# Tuning a nanobody against a Clostridium protein

The target is a guanylate cyclase domain-containing protein from Clostridium.

Target sequence: MKNYTALIIDLKRSRSYSVEDRNSIQNFIITVIEELNEVFSGSLAKNVEFSGGDEVQGLFLTPEAAYLYFRMFCMLIFPVEIRAGIGVGEWL

Starting nanobody, numbered sequentially along the chain: DVQLVESGGGVVQPGGSLRLSCVASGYTISFPFMGWYRQAPGKEREKVAHIFSDLFADYADSAKGRFTISRDESKNTVYLQMNSLRPEDTAAYYCRATDIYRRVRYWGQGTLVTVSS

Folding the sequences together gives this model.
Amino acid sequence: MKNYTALIIDLKRSRSYSVEDRNSIQNFIITVIEELNEVFSGSLAKNVEFSGGDEVQGLFLTPEAAYLYFRMFCMLIFPVEIRAGIGVGEWL
Amino acid sequence: DVQLVESGGGVVQPGGSLRLSCVASGYTISFPFMGWYRQAPGKEREKVAHIFSDLFADYADSAKGRFTISRDESKNTVYLQMNSLRPEDTAAYYCRATDIYRRVRYWGQGTLVTVSS
Repeated sequence: MKNYTALIIDLKRSRSYSVEDRNSIQNFIITVIEELNEVFSGSLAKNVEFSGGDEVQGLFLTPEAAYLYFRMFCMLIFPVEIRAGIGVGEWL
Repeated sequence: DVQLVESGGGVVQPGGSLRLSCVASGYTISFPFMGWYRQAPGKEREKVAHIFSDLFADYADSAKGRFTISRDESKNTVYLQMNSLRPEDTAAYYCRATDIYRRVRYWGQGTLVTVSS
């Protein structure tokens, strides 16, 4: 069994935007995720992706990689606000 | 009109070194994501190295320990220092840059690297 680090990000304020703005912001965030997944490919157990609604999640081989990914993600999507959790667990 | 221009390719003996350069022109904003890919004849294009700004770089296993990606953001330029070259490194090398706001990926035309005795 291996321990992985989960990163779960919930995007805030998405409902305060128009439908056109929400789609544009989501497509931008998808592009950011795609580029970060390529840069972190050696550190991901499961690529970061939207899991539903305003939530994205991924699995990392180490807590350090998850934290760095999270910091880079936050910097790149500023000023979109988020809430995130990072946890270590067993993956079967 | 964005253009990526690679240079520094050539013919080199095994164990030799080359330094590739890629200059982005026609765009005044720095690209936070730049990278190098390669394609040998009859094979699929594969990642060699990626860099985010000048802060974090990731390498394909085949490149680790031999190649170093770096960049000069003031010149909108990315480099690939290739050491200890092997015949299997023979390929066309392509630069890629991503404009995350326009959601567009730009590719260079490539520079050929040939490693043979």

Every structure and binding effect below is a computational prediction, presumably a reasonable guess but never a measurement.

## 1. Isoleucine 100 to threonine

Ile100, in the binder's CDR3 loop, rests against target Phe28 and Thr31. Does the threonine variant outperform the starting design, our first incumbent?

Result: No, it is predicted to underperform.

The variant cannot be placed reliably on the target, so its contacts are unknown. Threonine is smaller and more polar, and probably covers the ring of target Phe28 less well.

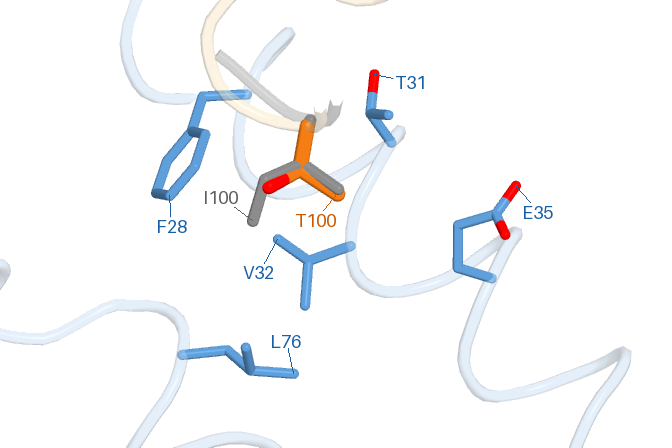
Isoleucine 100 (gray) to threonine (orange), with target Phe28, Thr31, Val32, Glu35 and Leu76 in blue. Here and below, any dashes link polar atoms that lie close in one sampled model; the text counts only contacts that most of the models share.

## 2. Isoleucine 100 to leucine

Leucine offers target Phe28 and Thr31 the same nonpolar bulk as Ile100, branched differently. Does this substitution compromise recognition?

Result: No, predicted recognition is essentially unaffected, and the incumbent stays.

Leu100 keeps target Thr31 and trades target Phe28 for Val32. One hydrophobic contact seems to stand in for another.

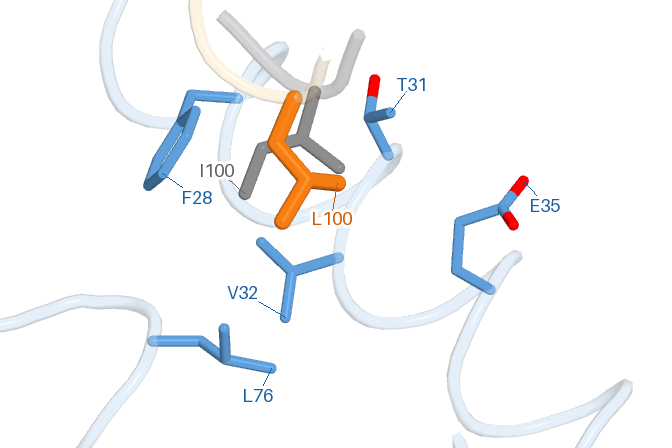
Isoleucine 100 to leucine, with target Phe28, Thr31 and Val32.

## 3. Phenylalanine 56 to leucine

In CDR2, Phe56 lies against a greasy patch formed by target Val39, Phe40 and Leu68. Might leucine here make a weaker binder?

Result: Not weaker; it is predicted to be stronger, and becomes the incumbent.

Leu56 holds target Val39 and Phe40 and meets Met72 in place of Leu68. Binder His50 gains a hydrogen bond to target Glu35, and binder Phe52 exchanges target Leu76 for Val39. Target Glu38 gains a salt bridge to binder Lys47 while losing its links to binder Tyr37 and Arg96. The smaller side chain may let the whole interface settle differently.

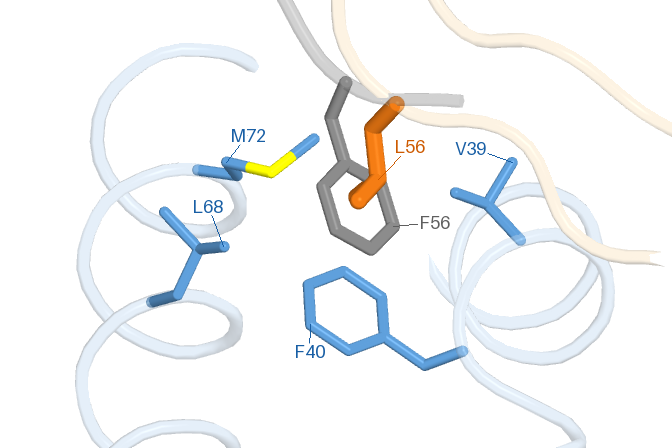
Phenylalanine 56 to leucine, with target Val39, Phe40, Leu68 and Met72.

## 4. Isoleucine 100 to threonine, alongside Leu56

In the new incumbent, Ile100 touches target Phe28, Thr31, Val32 and Leu76. Can threonine be regarded as beneficial in this setting?

Result: No, it is predicted to be detrimental, so Ile100 stays.

Thr100 reaches only target Thr31 and Val32, and binder Tyr101 also loses target Phe28. Target Glu38 swaps its salt bridge with binder Lys47 for links to binder Tyr37 and Arg96. Since leucine is tolerated, position 100 appears to need nonpolar bulk.

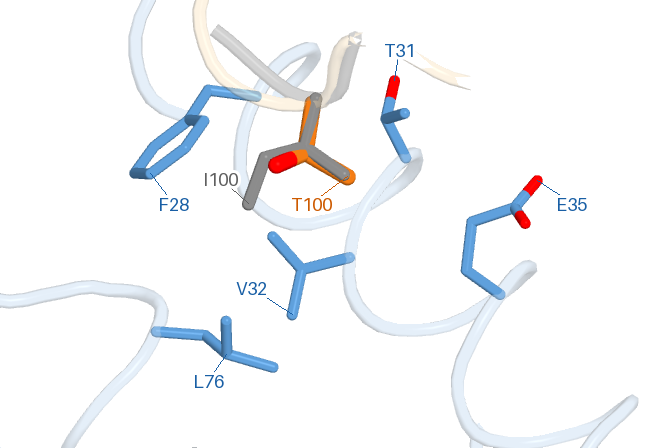
Isoleucine 100 to threonine, with target Phe28, Thr31, Val32 and Leu76.

## 5. Phenylalanine 33 to isoleucine

Phe33, in CDR1, nestles among target Glu35, Leu36, Val39 and Leu76. Is there any binding benefit from isoleucine?

Result: None. It is a predicted liability, and Phe33 stays.

Ile33 retains only target Val39. Binder Lys47 loses its bonds to target Glu38 and Ser41 and finds the Val39 backbone instead. Binder Pro32 and Phe52 pick up target Leu76 and Phe40, respectively, but apparently cannot make up for the missing ring.

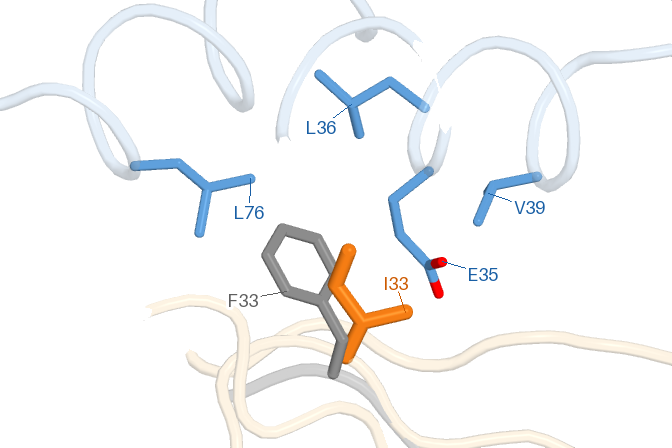
Phenylalanine 33 to isoleucine, with the old binder laid onto the new pose beside target Glu35, Leu36, Val39 and Leu76.

## 6. Arginine 103 to glycine

Arg103, in CDR3, leans on target Asn27 and Phe28. Does a variant with glycine, and thus no side chain here, outperform the incumbent?

Result: Yes, it is predicted to bind better, and Gly103 is carried forward with Leu56.

Gly103 only grazes target Thr31, while binder Phe52 regains target Leu76. These contacts do not clearly explain the gain. Glycine may relax the loop, or remove a bulky charge that has no salt bridge to the target.

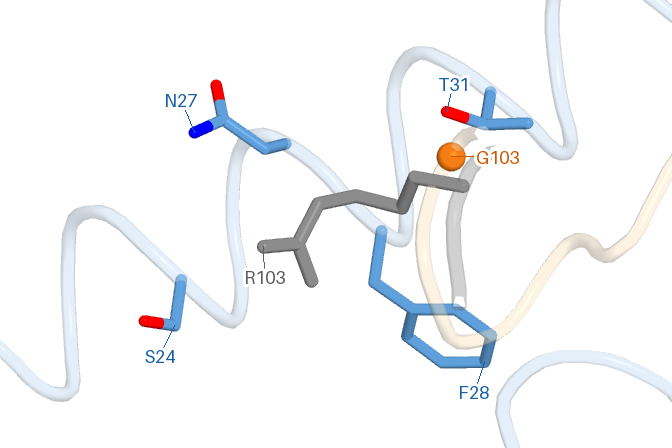
Arginine 103 to glycine, with target Ser24, Asn27, Phe28 and Thr31.

## 7. Serine 53 to tyrosine

Ser53, in CDR2, makes no lasting contact with the target. Does a much larger tyrosine compromise recognition?

Result: No, modelled recognition is about the same, and the incumbent keeps serine.

Tyr53 finds no consistent partner either, which is probably why its size matters little here.

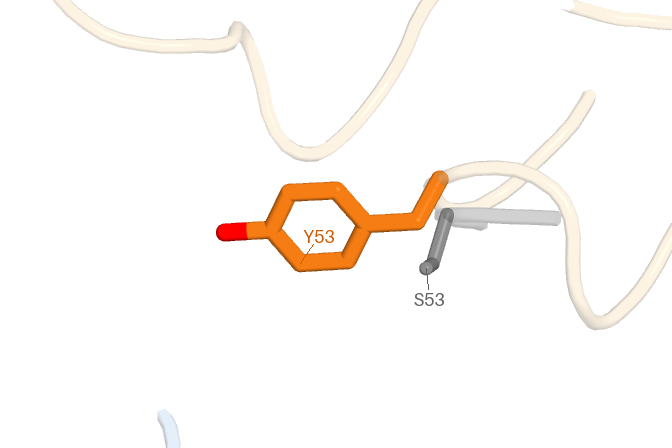
Serine 53 to tyrosine, with no target residue near enough to draw.

## 8. Serine 30 to aspartate

Ser30, in CDR1, also lacks a regular partner on the target. Might a negatively charged aspartate weaken binding?

Result: Predicted binding is not weaker, just equivalent. Ser30 stays.

Asp30 does not engage the target, so its charge presumably faces solvent.

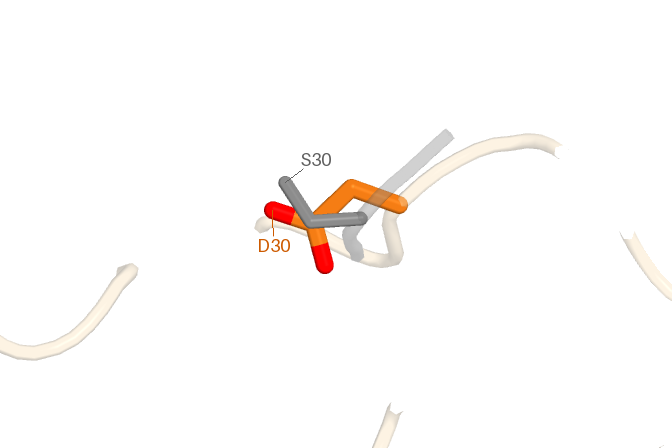
Serine 30 to aspartate, with no target residue close enough to show.

## 9. Phenylalanine 33 to alanine

Alanine removes the ring that Phe33 sets among target Glu35, Leu36, Val39 and Leu76. Can that be regarded as beneficial for engagement?

Result: No, it is predicted to be severely detrimental, and the incumbent stands.

No dependable binding arrangement emerges. A methyl group likely leaves most of this hydrophobic site unfilled.

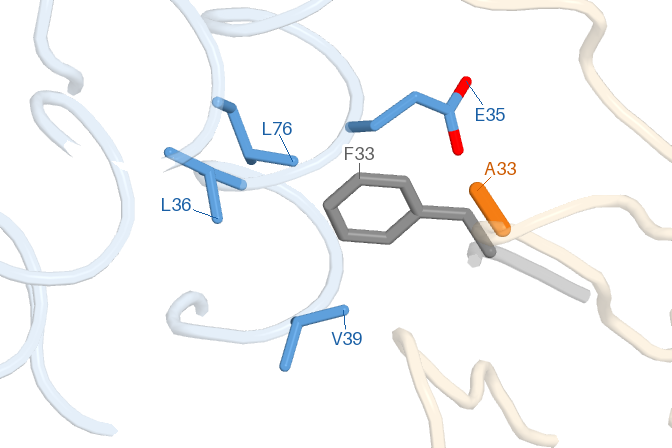
Phenylalanine 33 to alanine, with target Glu35, Leu36, Val39 and Leu76.

## 10. Aspartate 58 to glutamate

Asp58, in CDR2, touches target Val39 and hydrogen-bonds to target Ser41. Any binding benefit from the longer glutamate?

Result: No predicted benefit and no harm, so Asp58 stays.

Glu58 keeps those contacts and adds a hydrogen bond to the backbone of target Gly42, while binder Phe52 loses target Val39. That loss, or the cost of ordering a more flexible side chain, may cancel the gain.

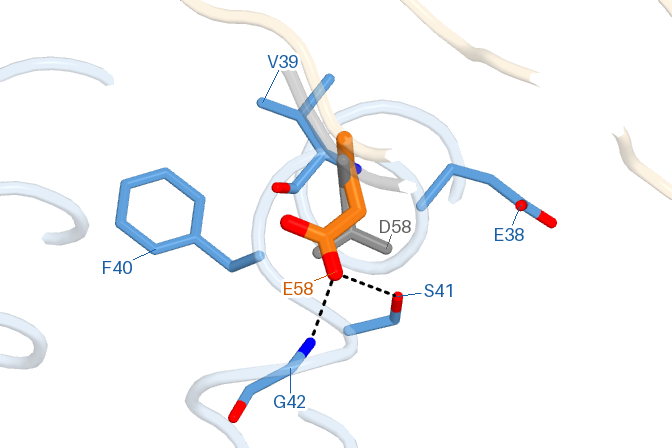
Aspartate 58 to glutamate, with target Val39, Ser41 and Gly42.

## 11. Leucine 56 to glycine, aspartate 58 to glutamine and arginine 96 to leucine

Leu56 covers target Val39, Phe40 and Met72, and Asp58 meets target Val39 and Ser41. Arg96, in CDR3, forms a salt bridge with target Glu35. Does the combined variant outperform the incumbent?

Result: No, it underperforms by a wide margin in the prediction, and none of the substitutions is kept.

Its placement is too uncertain to read contacts from. Lost hydrophobic packing and a lost charge pair are both plausible causes, but no single substitution can be blamed.

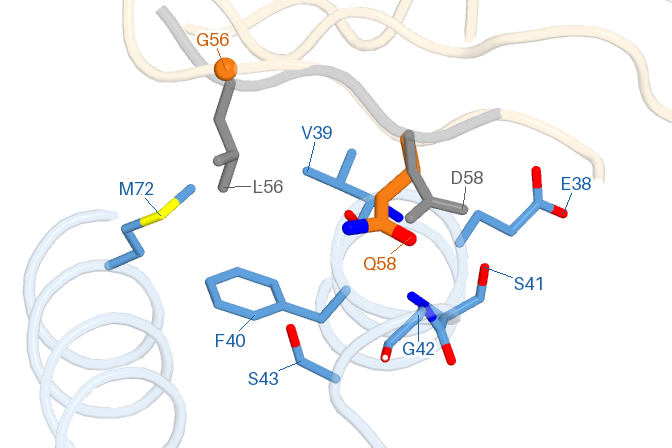
Leucine 56 to glycine and aspartate 58 to glutamine, with the variant laid onto the earlier pose near target Val39, Phe40, Ser41 and Met72.

## 12. Phenylalanine 52 to methionine

Phe52, in CDR2, sits against target Val39, Met72, Met75 and Leu76. Does methionine compromise recognition?

Result: No, computed recognition is about unchanged, and the incumbent stays.

Met52 touches only target Val39 and Met72, and binder Leu56 shifts from target Met72 to Leu68. A flexible nonpolar chain seems to serve as well as a ring here.

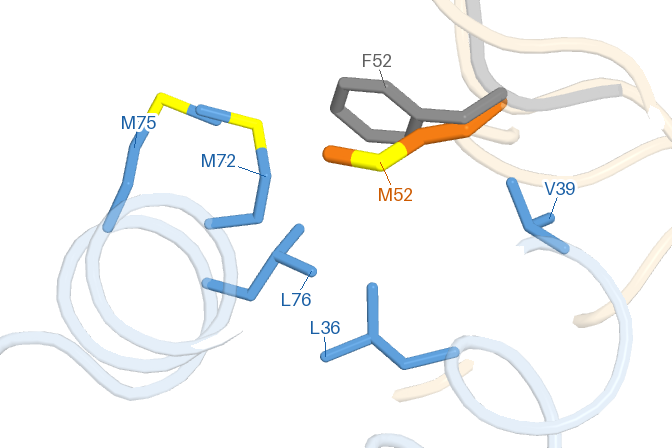
Phenylalanine 52 to methionine, with target Val39, Met72, Met75 and Leu76.

## 13. Phenylalanine 33 to histidine

Histidine offers a different aromatic ring where Phe33 meets target Glu35, Leu36, Val39 and Leu76. Might it make a weaker binder?

Result: Yes, a far weaker one is predicted, so Phe33 stays.

The variant finds no convincing position on the target. Histidine's smaller, polar ring is probably a poor match for this largely nonpolar site.

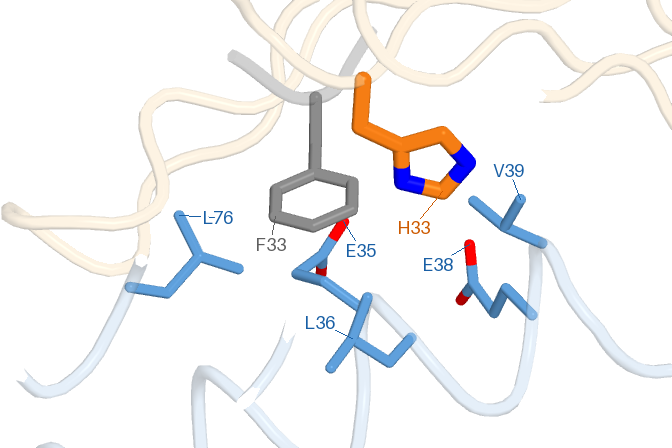
Phenylalanine 33 to histidine, with target Glu35, Leu36, Glu38, Val39 and Leu76.

## 14. Phenylalanine 33 to leucine

Leucine keeps the nonpolar character that Phe33 presents to target Glu35, Leu36, Val39 and Leu76. Can it be considered beneficial?

Result: No, it is predicted to be highly detrimental, and the incumbent holds.

The modelled complex is too uncertain to interpret. Taken with isoleucine, alanine and histidine, this suggests that the site needs a side chain that is at once large, flat and nonpolar. The contacts do not explain why leucine costs more than isoleucine.

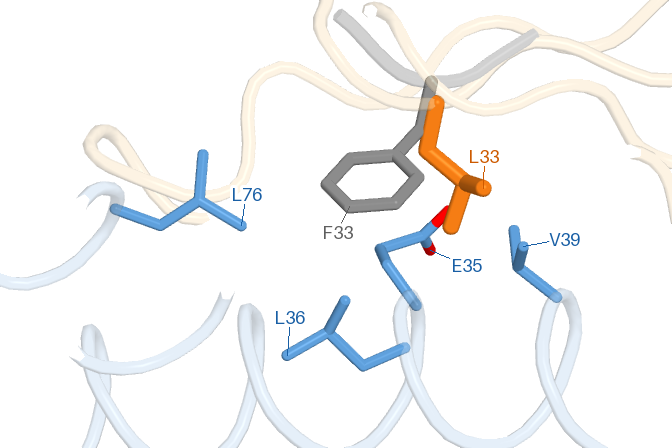
Phenylalanine 33 to leucine, with the variant laid onto the earlier pose beside target Glu35, Leu36, Val39 and Leu76.

## 15. Phenylalanine 52 to leucine, serine 53 to tyrosine and tyrosine 101 to arginine

Phe52 contacts target Val39, Met72, Met75 and Leu76, while binder Ser53 has no stable partner. Tyr101, in CDR3, rests on target Phe28. Any binding benefit from changing them together?

Result: Yes, a predicted benefit, and all three enter the incumbent.

Leu52 keeps target Met72 and Leu76, and binder Tyr53 takes over target Met75. Arg101 still lies against target Phe28 and adds a hydrogen bond to the backbone of target Phe78. Binder Pro32 and Ile100 gain target Leu76, and binder Leu56 gains target Leu68.

Tyr53 alone is neutral in variant 7, so it may reach the target only beside a smaller neighbor. The new hydrogen bond could also help, but the credit belongs to the set.

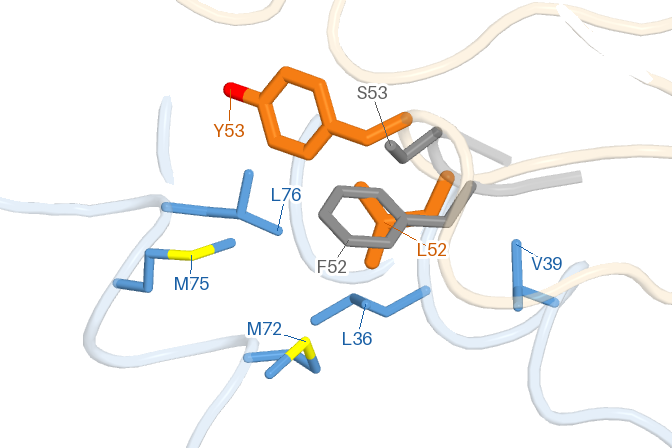
Phenylalanine 52 to leucine and serine 53 to tyrosine, with target Val39, Met72, Met75 and Leu76.

## 16. Arginine 96 to lysine

Arg96 now forms salt bridges with target Glu35 and Glu38. Does the lysine variant outperform the incumbent?

Result: No, they are predicted to perform alike, and Arg96 stays.

Lys96 pairs only with target Glu35. Target Glu38 also loses its hydrogen bond to binder Tyr37, but gains a salt bridge with binder Lys47, which may compensate.

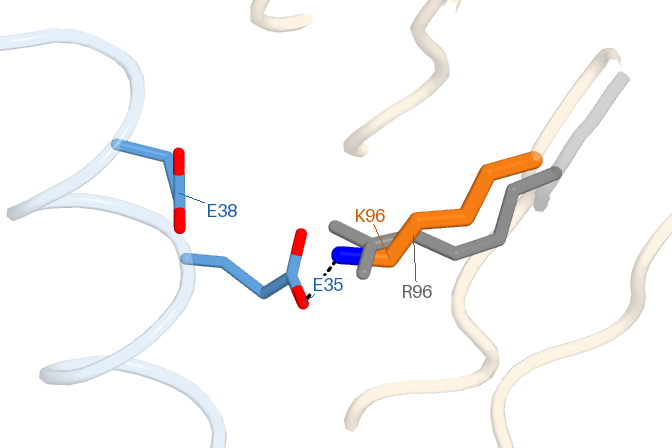
Arginine 96 to lysine, with target Glu35 and Glu38.

## What this target wants from a binder

The best design is variant 15, carrying Leu52, Tyr53, Leu56, Arg101 and Gly103. It is predicted to bind far better than the start, though confidence in its modelled interface is only moderate.

Final sequence: DVQLVESGGGVVQPGGSLRLSCVASGYTISFPFMGWYRQAPGKEREKVAHILYDLLADYADSAKGRFTISRDESKNTVYLQMNSLRPEDTAAYYCRATDIRRGVRYWGQGTLVTVSS

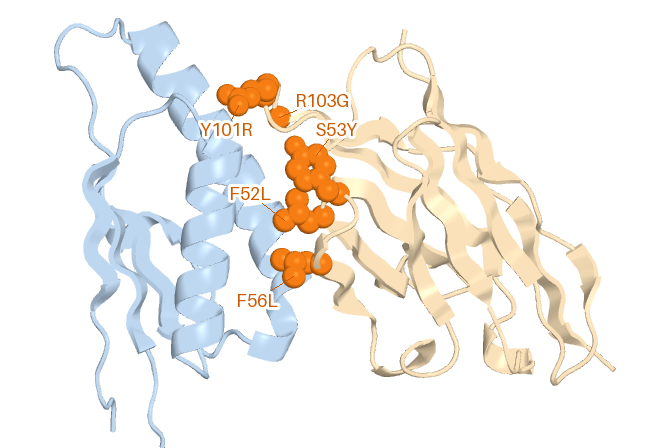
The final complex, with the target pale blue, the binder pale orange and the side chains that differ from the start as orange spheres.

The predictions favor a hydrophobic core laid against the target's helices. Binder Phe33 anchors it at target Leu36, Val39 and Leu76, and every replacement tried fares worse. Position 100 favors isoleucine or leucine near target Phe28 and Val32. Position 56 prefers leucine to phenylalanine against target Val39 and Phe40, while position 52 accepts several nonpolar side chains by target Met72.

Around that core, the favored designs meet target Glu34, Glu35 and Glu38 with positive charges at binder positions 96 and 105, plus hydrogen bonds from binder Tyr37, His50 and Thr98. Glycine is favored over arginine at 103, and Leu52, Tyr53 and Arg101 are favored as a group.

The predictions argue against replacing Phe33, putting a small polar residue at 100, or changing 56, 58 and 96 together in a way that strips their packing and charge.